# Redesigning a nanobody against a bacterial HPr-related protein

The target is a bacterial phosphotransferase system HPr-related protein.

Target sequence: MNAEERSAGESTSKPSLVVSEVLVQNKLGIHARPAAMFVKIANRYESDIRVEKDGEEVNGKSIMGVMLLAASKGSKLKITAVGRDAKEAVEALVKLVNTKFGEDS

Starting nanobody, numbered sequentially along the chain: QVQLQESGGGLVQAGGSLRLSCAASGSTFTINVMGWYRQAPGKEREFVAAIYTDGNAYYRDSVKGRFTISRDNAKNTVYLQMNSLKPEDTAVYYCAAPPRVRGERDFYWGQGTQVTVSS

In silico complex, binder last:
């Protein structure tokens, strides 16, 4: 039995499809620094992570992709992940956005 | 609102093949990701496969190499080609699509199509 997966009674990976919607709340929106922070976290996970704003989807692990969203304060983002760690990935990214990328305003 | 309708299930002998289809209606936009889940009696619903609009697909380990997911983006239709079927694949197969606009809204699900694999 794999100790990593014992808590759920699971001994094998269970990939999943996870989606969450978040609101950009920091004053300056997603420019280079927030984009880099987002990508740094996203790259910690195996899952295939996509971010969508207003029908435009980008690779959530690409800094250029995330910057192309041009997401300002008040933008709604849809974060989608597919993979074995998709839930953890989305939770971490949602937390980053909800805490304003570590920006005070 | 999105409605999902599965088809293509049935009874097949082990080693056989089936092709499932799921058509999404009620959406004016291409759905960014669609997938298949399955549920055997007395078990939790489990992920089978998902596919993004660009064709990138992900599979549960136990079906990789035997199942192929594909899609027609213009029709918001997803397919699951199931080859080398085993009795363990017996389940109701559900098509799934994420909510368009609400972060906490549950997925859209079809009513399911039964797949029964006899030994």
């Amino acid at each position: 039995m794999n100790a990593e997966e014992r808590s759920a009674g699971e001994s094998t990976s269970k990939p999943s499809l996870v989606v969450s919607e978040v609101l950009v709340q920091n004053k300056l929106g997603i420019h280079a620094r927030p984009a880099a922070m987002f990508v740094k976290i996203a790259n910690r996970y195996e899952s295939d992570i996509r971010v969508e704003k207003d029908g435009e989807e980008v690779n959530g692990k690409s800094i250029m992709g995330v910057m192309l969203l041009a997401a300002s304060k008040g933008s709604k983002l849809k974060i989608t992940a597919v993979g074995r760690d998709a839930k953890e990935a989305v939770e971490a990214l949602v937390k980053l956005v909800n805490t304003k990328f570590g920006e005070d305003s | 609102q999105v409605q999902l309708q599965e088809s293509g299930g049935g009874l097949v002998q082990a080693g056989g093949s089936l092709r499932l289809s799921c058509a999404a209606s009620g959406s004016t936009f291409t759905i960014n990701v669609m997938g298949w889940y399955r549920q055997a009696p007395g078990k939790e619903r489990e992920f089978v496969a998902a596919i993004y609009t660009d064709g990138n697909a992900y599979y549960r380990d136990s079906v990789k190499g035997r199942f192929t997911i594909s899609r027609d983006n213009a029709k918001n239709t997803v397919y699951l080609q199931m080859n080398s079927l085993k009795p363990e694949d017996t389940a109701v197969y559900y098509c799934a699509a994420p909510p368009r606009v609400r972060g906490e809204r549950d997925f859209y699900w079809g009513q399911g199509t039964q797949v029964t694999v006899s030994s």

All structures and binding effects described here are computed predictions, and none has been measured.

## 1. R105S

The first replacement, R105S, removes a CDR3 arginine that makes no lasting contact with the target. The variant is predicted to engage the target less strongly than the starting design, which is retained. Serine makes no lasting contact either, so the contacts do not explain the loss.

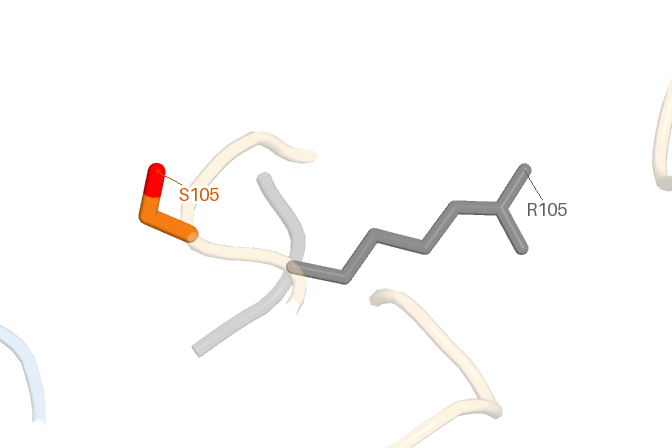
R105S is shown with the old side chain in gray and the new one in orange; target residues, blue in other close-ups, are too distant to appear. Only one of the repeated predictions is pictured each time, with dashes for its possible hydrogen bonds; some don't hold up in repeat predictions, and the text doesn't count them.

## 2. F107Y

In CDR3, F107 rests against target residues L17 and V19. With F107Y, the result is a much looser predicted binder than the starting design. The tyrosine still touches target L17 and hydrogen bonds to the backbone of L17 and V19, but the packing against V19 disappears, as does a hydrogen bond from binder N32 to target K78. A polar hydroxyl may be a poor trade for nonpolar contact on this patch.

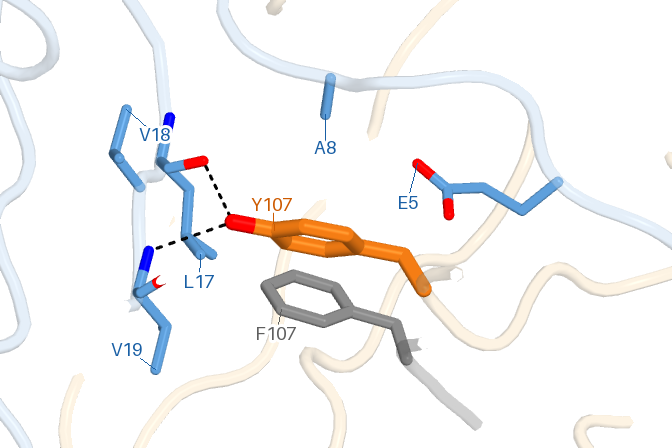
F107Y is shown with target residues E5, A8, L17, V18 and V19.

## 3. Y52N/G103Y

Y52 in CDR2 lies across target D48, R50, T80 and V82 and hydrogen bonds to the D48 backbone, while G103 in CDR3 only grazes target E21. In predicted binding, Y52N/G103Y makes the nanobody far inferior to the starting design. No reliable bound arrangement emerges. Losing the broad ring at position 52 is a plausible cause, but its effect cannot be separated from that of replacing a flexible glycine.

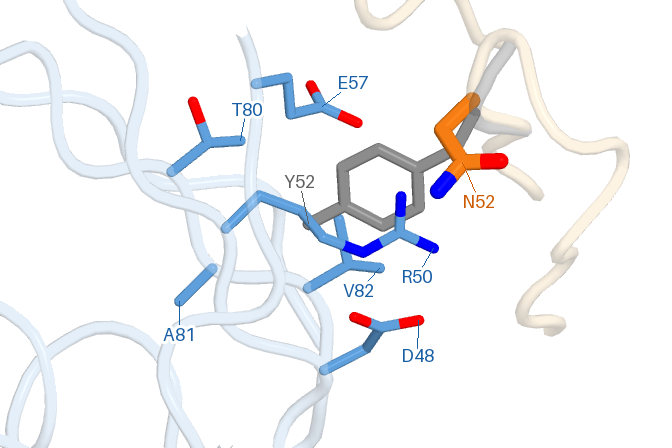
Y52N is shown with the variant laid onto the earlier design's pose, near target D48, R50, T80 and V82.

## 4. R100Y

R100 in CDR3 forms a salt bridge with target E52, although it also sits near the like charge of target K78. The R100Y variant is expected to engage the target less strongly than the starting design. Tyrosine merely brushes K78, and binder N32 trades its hydrogen bond to target K78 for one to E52. The salt bridge seems to be worth more than relief from the repulsion.

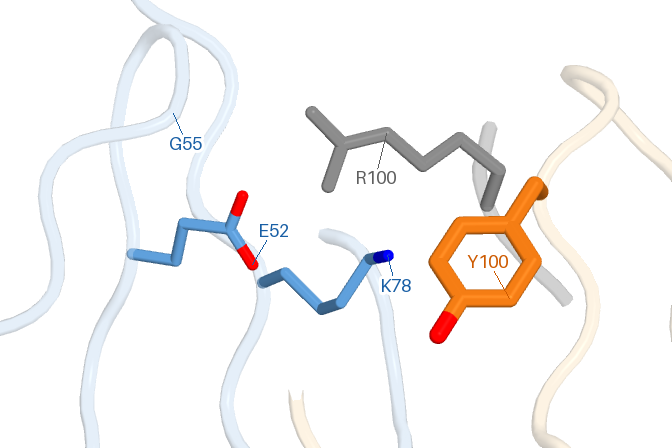
R100Y is shown with target residues E52, G55 and K78.

## 5. N32L/Y52F

N32 in CDR1 hydrogen bonds to target E57, K78 and T80, and binder Y52 covers the neighboring patch around target D48 and V82. Evaluating N32L/Y52F gives a much looser predicted binder than the starting design. The complex cannot be modelled with confidence. Both replacements remove side-chain hydrogen bonding groups, which may matter on this partly polar surface, but neither can be blamed alone.

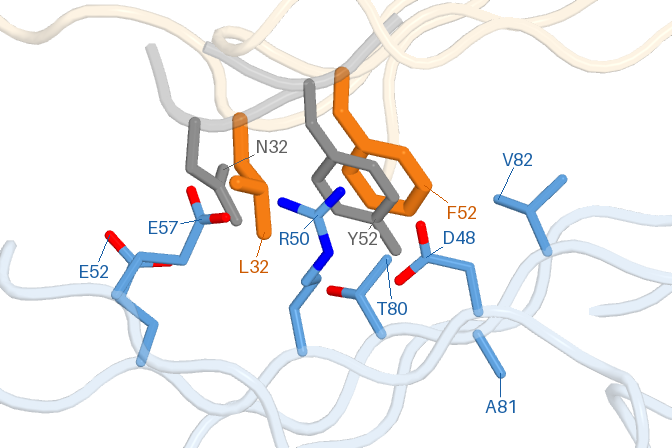
N32L/Y52F is shown with target residues including D48, R50, E57, T80 and V82.

## 6. Y58L/F107T

Y58 in CDR2 lies against target P15, V82 and G83, and binder F107 against target L17 and V19. For binding, Y58L/F107T is predicted to leave the nanobody far inferior to the starting design. Its placement on the target is too uncertain to assign contacts. Shrinking two aromatic side chains at once may remove too much packing surface.

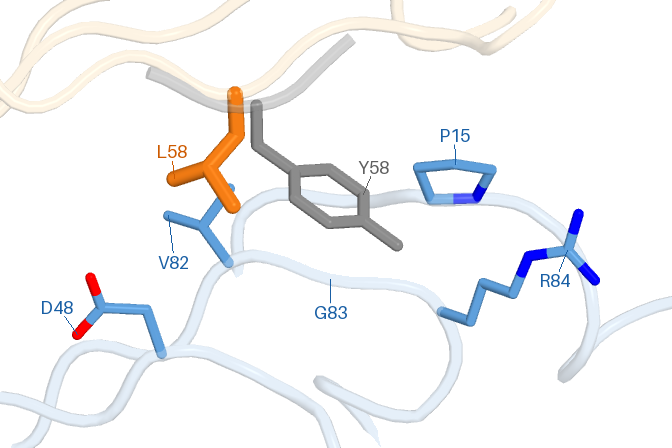
Y58L is shown with target residues P15, D48, V82, G83 and R84.

## 7. E104D/F107L

Both replacements fall in CDR3, where E104 has no persistent target contact and F107 touches target L17 and V19. The E104D/F107L variant is predicted to engage the target more strongly than the starting design, and it becomes the best design so far.

Binder D104 also lacks a persistent contact, and L107 packs against target L17 alone, while binder P99 now meets target V19. Binder Y58 leaves target P15 and G83 to pack against and hydrogen bond with D48, and binder N32 loses its bond to target K78. The smaller, still nonpolar leucine may let the loop settle better, although E104D could also contribute.

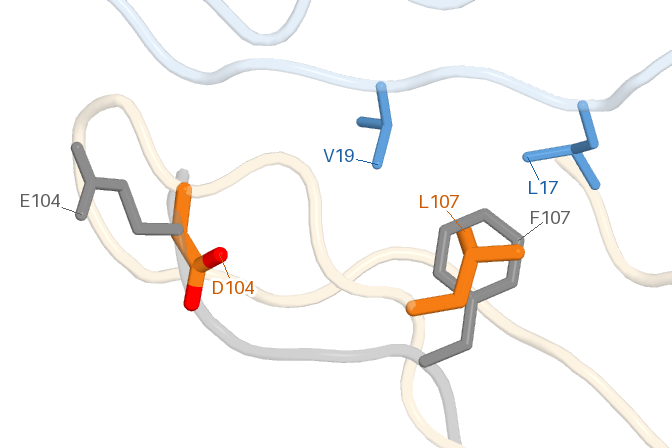
E104D/F107L is shown with target residues L17 and V19.

## 8. R102P

In the design carrying E104D/F107L, R102 of CDR3 leans on target E21 and L23. With R102P, the result is a tighter predicted binder than the best design so far, and the replacement is kept. Proline makes only glancing contact with target E21 and K76, so added packing does not explain the gain. It may stiffen the loop in a useful shape, and it removes a positive charge that lay near target K76 in the starting design.

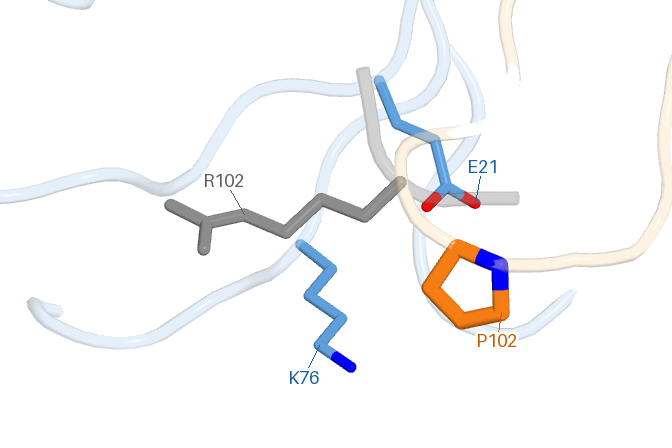
R102P is shown with the old binder laid onto the new pose, beside target E21 and K76.

## 9. V33I/P99V

V33 in CDR1 touches target L17 and T80, and P99 in CDR3 touches target V19. In computed binding, V33I/P99V makes the nanobody far inferior to the best design so far. Isoleucine keeps the same partners, but V99 has no stable hold on the target. Binder A50 also loses target V82, though binder Y52 gains a hydrogen bond to target D48. Lost proline packing and rigidity could be responsible, as could crowding by the larger isoleucine.

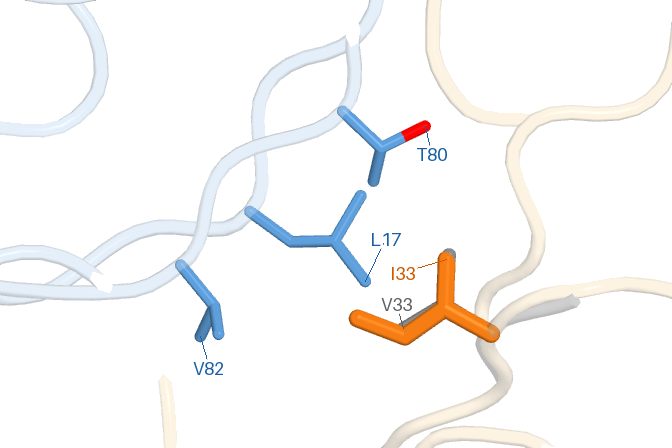
V33I is shown with target residues L17, T80 and V82.

## 10. D106Y

D106 in CDR3 has no regular partner on the target. The D106Y variant is predicted to engage the target less strongly than the best design so far. The new ring only skims target E5 and R6, near the amino terminus, and these contacts offer no clear reason for the decline.

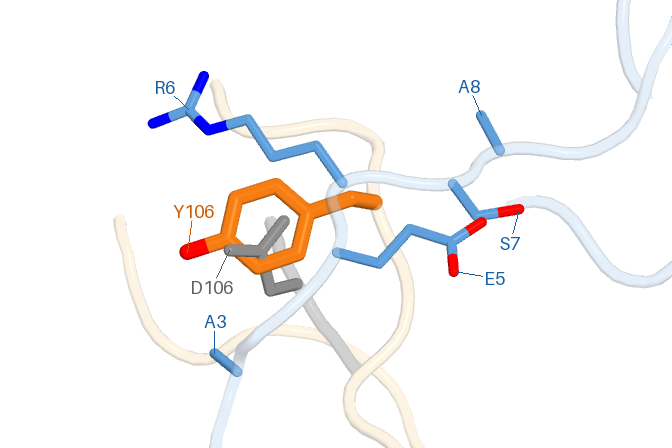
D106Y is shown with target residues A3, E5, R6, S7 and A8.

## 11. Y52I/L107F

Binder Y52 still spans target D48, R50, T80 and V82, and binder L107 touches target L17. Y52I/L107F, which restores the original phenylalanine, yields a much looser predicted binder than the best design so far. No dependable pose is found. A branched isoleucine may cover the patch less well than a flat ring, but the reversal at position 107 could share the blame.

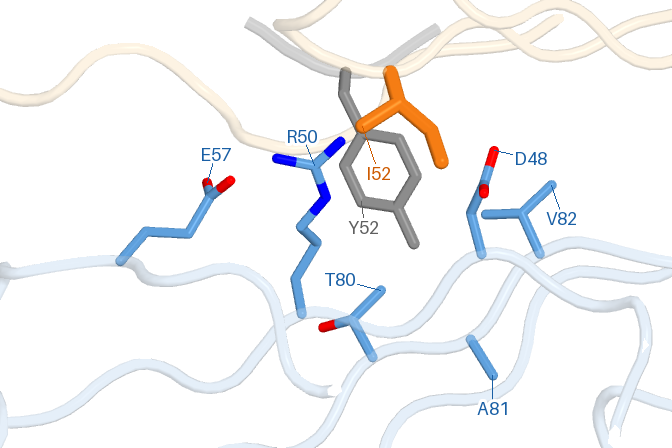
Y52I is shown with target residues including D48, R50, T80 and V82.

## 12. Y58Q

Binder Y58 now hydrogen bonds to target D48 and packs against D48 and V82. In terms of binding, Y58Q is expected to make the nanobody far inferior to the best design so far. Glutamine touches target V82 and hydrogen bonds to its backbone, but gives up D48. A new bond from a flexible side chain apparently cannot make up for the tyrosine's contacts.

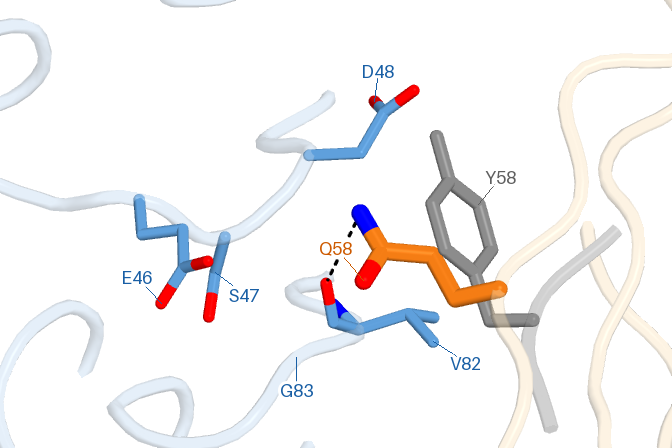
Y58Q is shown with target residues E46, S47, D48, V82 and G83.

## 13. Y52W

Binder Y52 hydrogen bonds to the backbone of target D48 and rests on D48, R50, T80 and V82. The Y52W variant is predicted to engage the target more strongly than the best design so far, so Y52W joins R102P/E104D/F107L.

Tryptophan covers the same residues and also hydrogen bonds to target D48. Binder N56 gains a bond to D48, while binder Y58 loses its own and regains target G83. Binder N32 and V33 both lose contact with target T80. The larger indole probably covers this strand surface more fully while still offering a hydrogen bond donor.

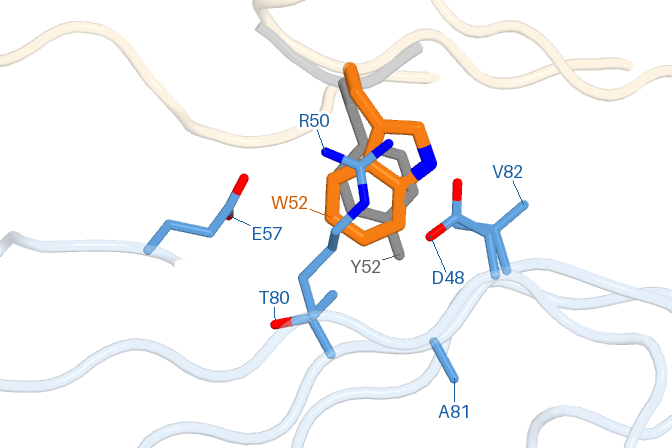
Y52W is shown with target residues including D48, R50, T80 and V82.

## 14. Y58N

With W52 in place, binder Y58 lies against target V82 and G83. Evaluating Y58N gives a looser predicted binder than the best design so far. Asparagine retains target V82 but loses G83. Glycine leaves its backbone exposed, and a flat ring probably covers that surface better than a short amide.

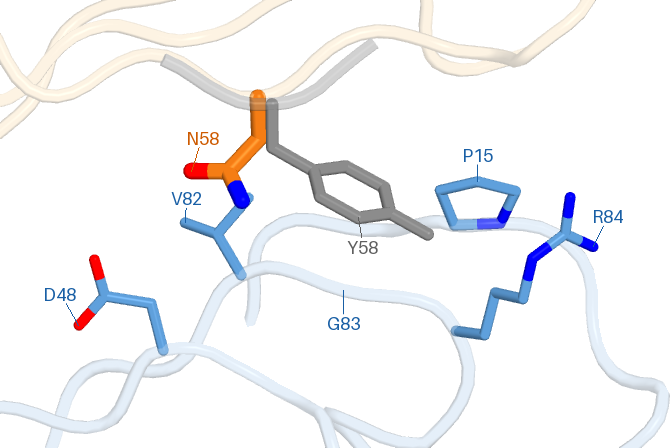
Y58N is shown with target residues P15, D48, V82, G83 and R84.

## 15. Y58H

Y58H puts a smaller ring in place of the tyrosine that covers target V82 and G83. In modelled binding, it makes the nanobody inferior to the best design so far. Histidine touches target D48 and V82 but not G83, and binder A50 loses its contact with V82. Aromatic character alone appears insufficient, and the size of tyrosine likely matters too.

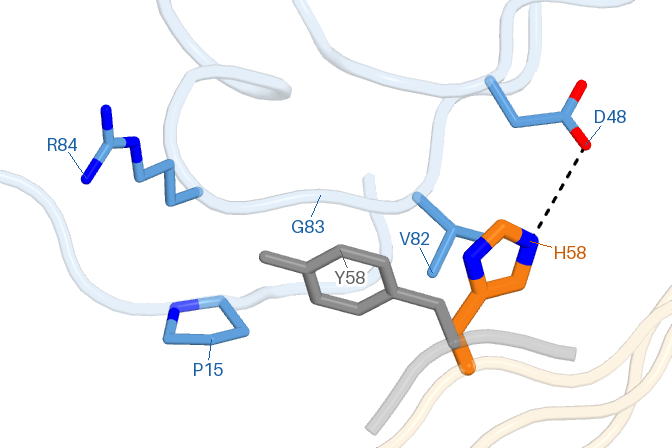
Y58H is shown with target residues P15, D48, V82, G83 and R84.

## 16. N32R

At this stage, binder N32 hydrogen bonds only to target E57. The N32R variant is predicted to engage the target about as strongly as the best design so far, and it is not carried forward. Arginine forms a salt bridge with target E52, hydrogen bonds to the G55 backbone and lies against E57. These gains may be offset by the lost E57 bond and the cost of ordering a long side chain.

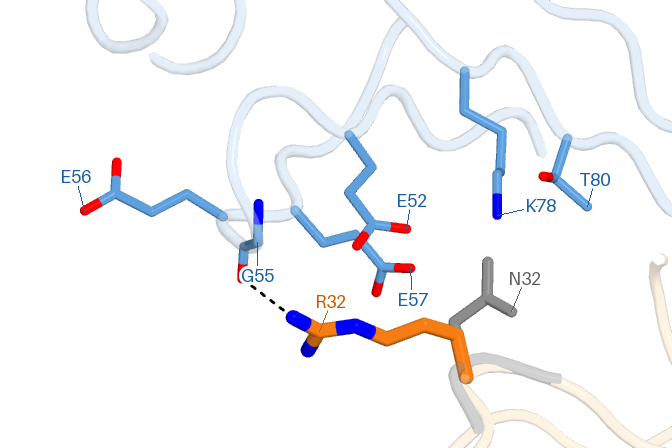
N32R is shown with target residues including E52, G55, E57 and K78.

## 17. N32H

N32H replaces the same asparagine, the partner of target E57. The result is about as tight a predicted binder as the best design so far, so asparagine stays. Histidine packs against target E52 and E57 and hydrogen bonds to the G55 backbone. Binder Y58 gains target P15, and binder R100 forms a salt bridge with target E52. This site seems to accept different polar arrangements with little net change.

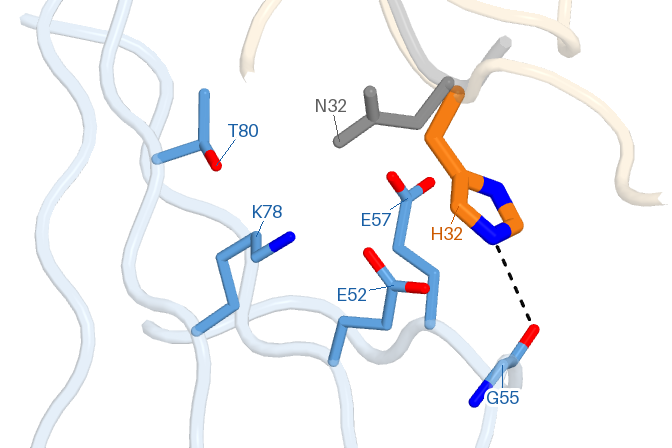
N32H is shown with target residues E52, G55, E57, K78 and T80.

## 18. W52E

Binder W52 covers target D48, R50, T80 and V82 and hydrogen bonds to D48. In predicted binding, W52E makes the nanobody far inferior to the best design so far. The variant has no trustworthy bound structure. Although glutamate could in principle pair with target R50, it removes the broad ring and would bring a negative charge near D48, both probably unfavorable.

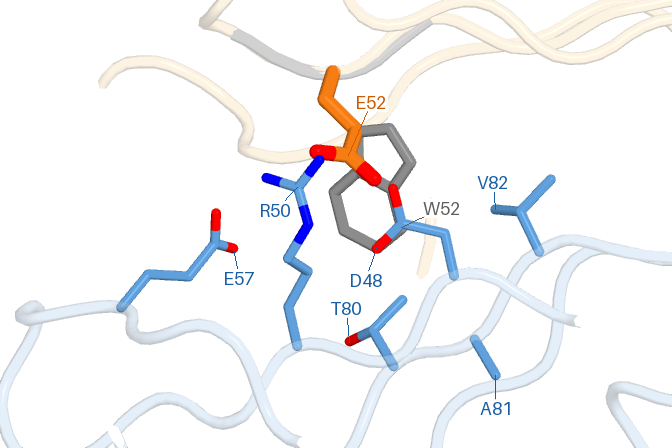
W52E is shown with the variant laid onto the earlier design's pose, near target D48, R50, T80 and V82.

## 19. Y58K

Y58K substitutes a flexible, charged chain for the ring that rests on target V82 and G83. The variant is expected to engage the target much less strongly than the best design so far. Lysine keeps only V82, and binder N56 loses its hydrogen bond to target D48. No salt bridge with D48 appears, so the charge seems to bring nothing in return for the lost packing.

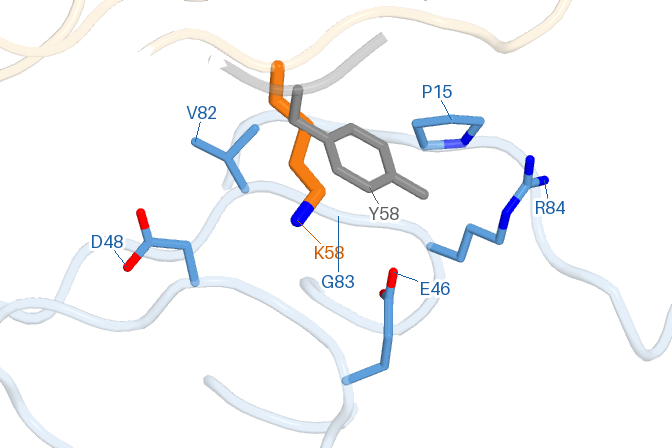
Y58K is shown with target residues including E46, D48, V82 and G83.

## The resulting design

The best design overall carries Y52W/R102P/E104D/F107L. It is predicted to bind far better than the starting nanobody, and its interface is modelled with confidence.

Final sequence: QVQLQESGGGLVQAGGSLRLSCAASGSTFTINVMGWYRQAPGKEREFVAAIWTDGNAYYRDSVKGRFTISRDNAKNTVYLQMNSLKPEDTAVYYCAAPPRVPGDRDLYWGQGTQVTVSS

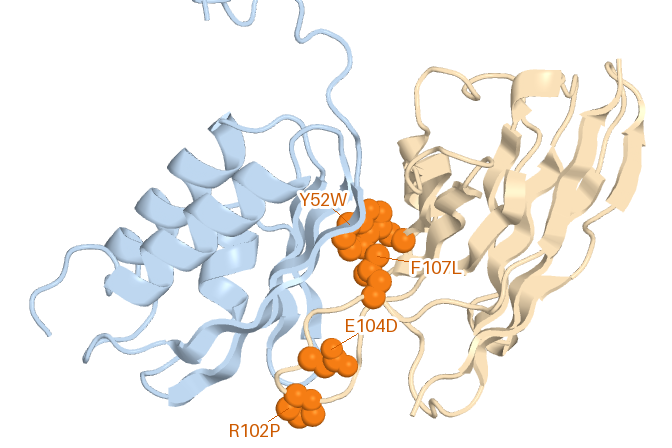
The whole final complex is shown with the target in pale blue, the binder in pale orange and the side chains of Y52W/R102P/E104D/F107L as orange spheres.

## What the target wants from a binder

The predictions favor large aromatic side chains in CDR2, laid across the target's strands. At binder position 52, tryptophan does best among the residues tried, covering target D48, R50, T80 and V82. At position 58, tyrosine on target V82 and G83 is preferred, and glutamine, asparagine, histidine and lysine each do worse. Around these rings, binder D54 pairs with target R50, binder N56 bonds to target D48, and binder F47 and A50 pack against target V82.

Target L17 and V19 favor mainly nonpolar partners. Binder V33 packs against L17 and binder Y37 bonds to its backbone, while binder P98 and P99 meet V19. In CDR3, the predictions also favor proline at 102 and leucine at 107, the latter introduced together with aspartate at 104. Position 32 in CDR1 is more permissive, accepting asparagine, arginine or histidine about equally.

The changes to avoid are glutamate at binder position 52, loss of tyrosine at 58, tyrosine at 100 or 107, and the pair V33I/P99V. CDR3 residues without lasting target contacts also deserve caution, since R105S and D106Y both weaken predicted binding.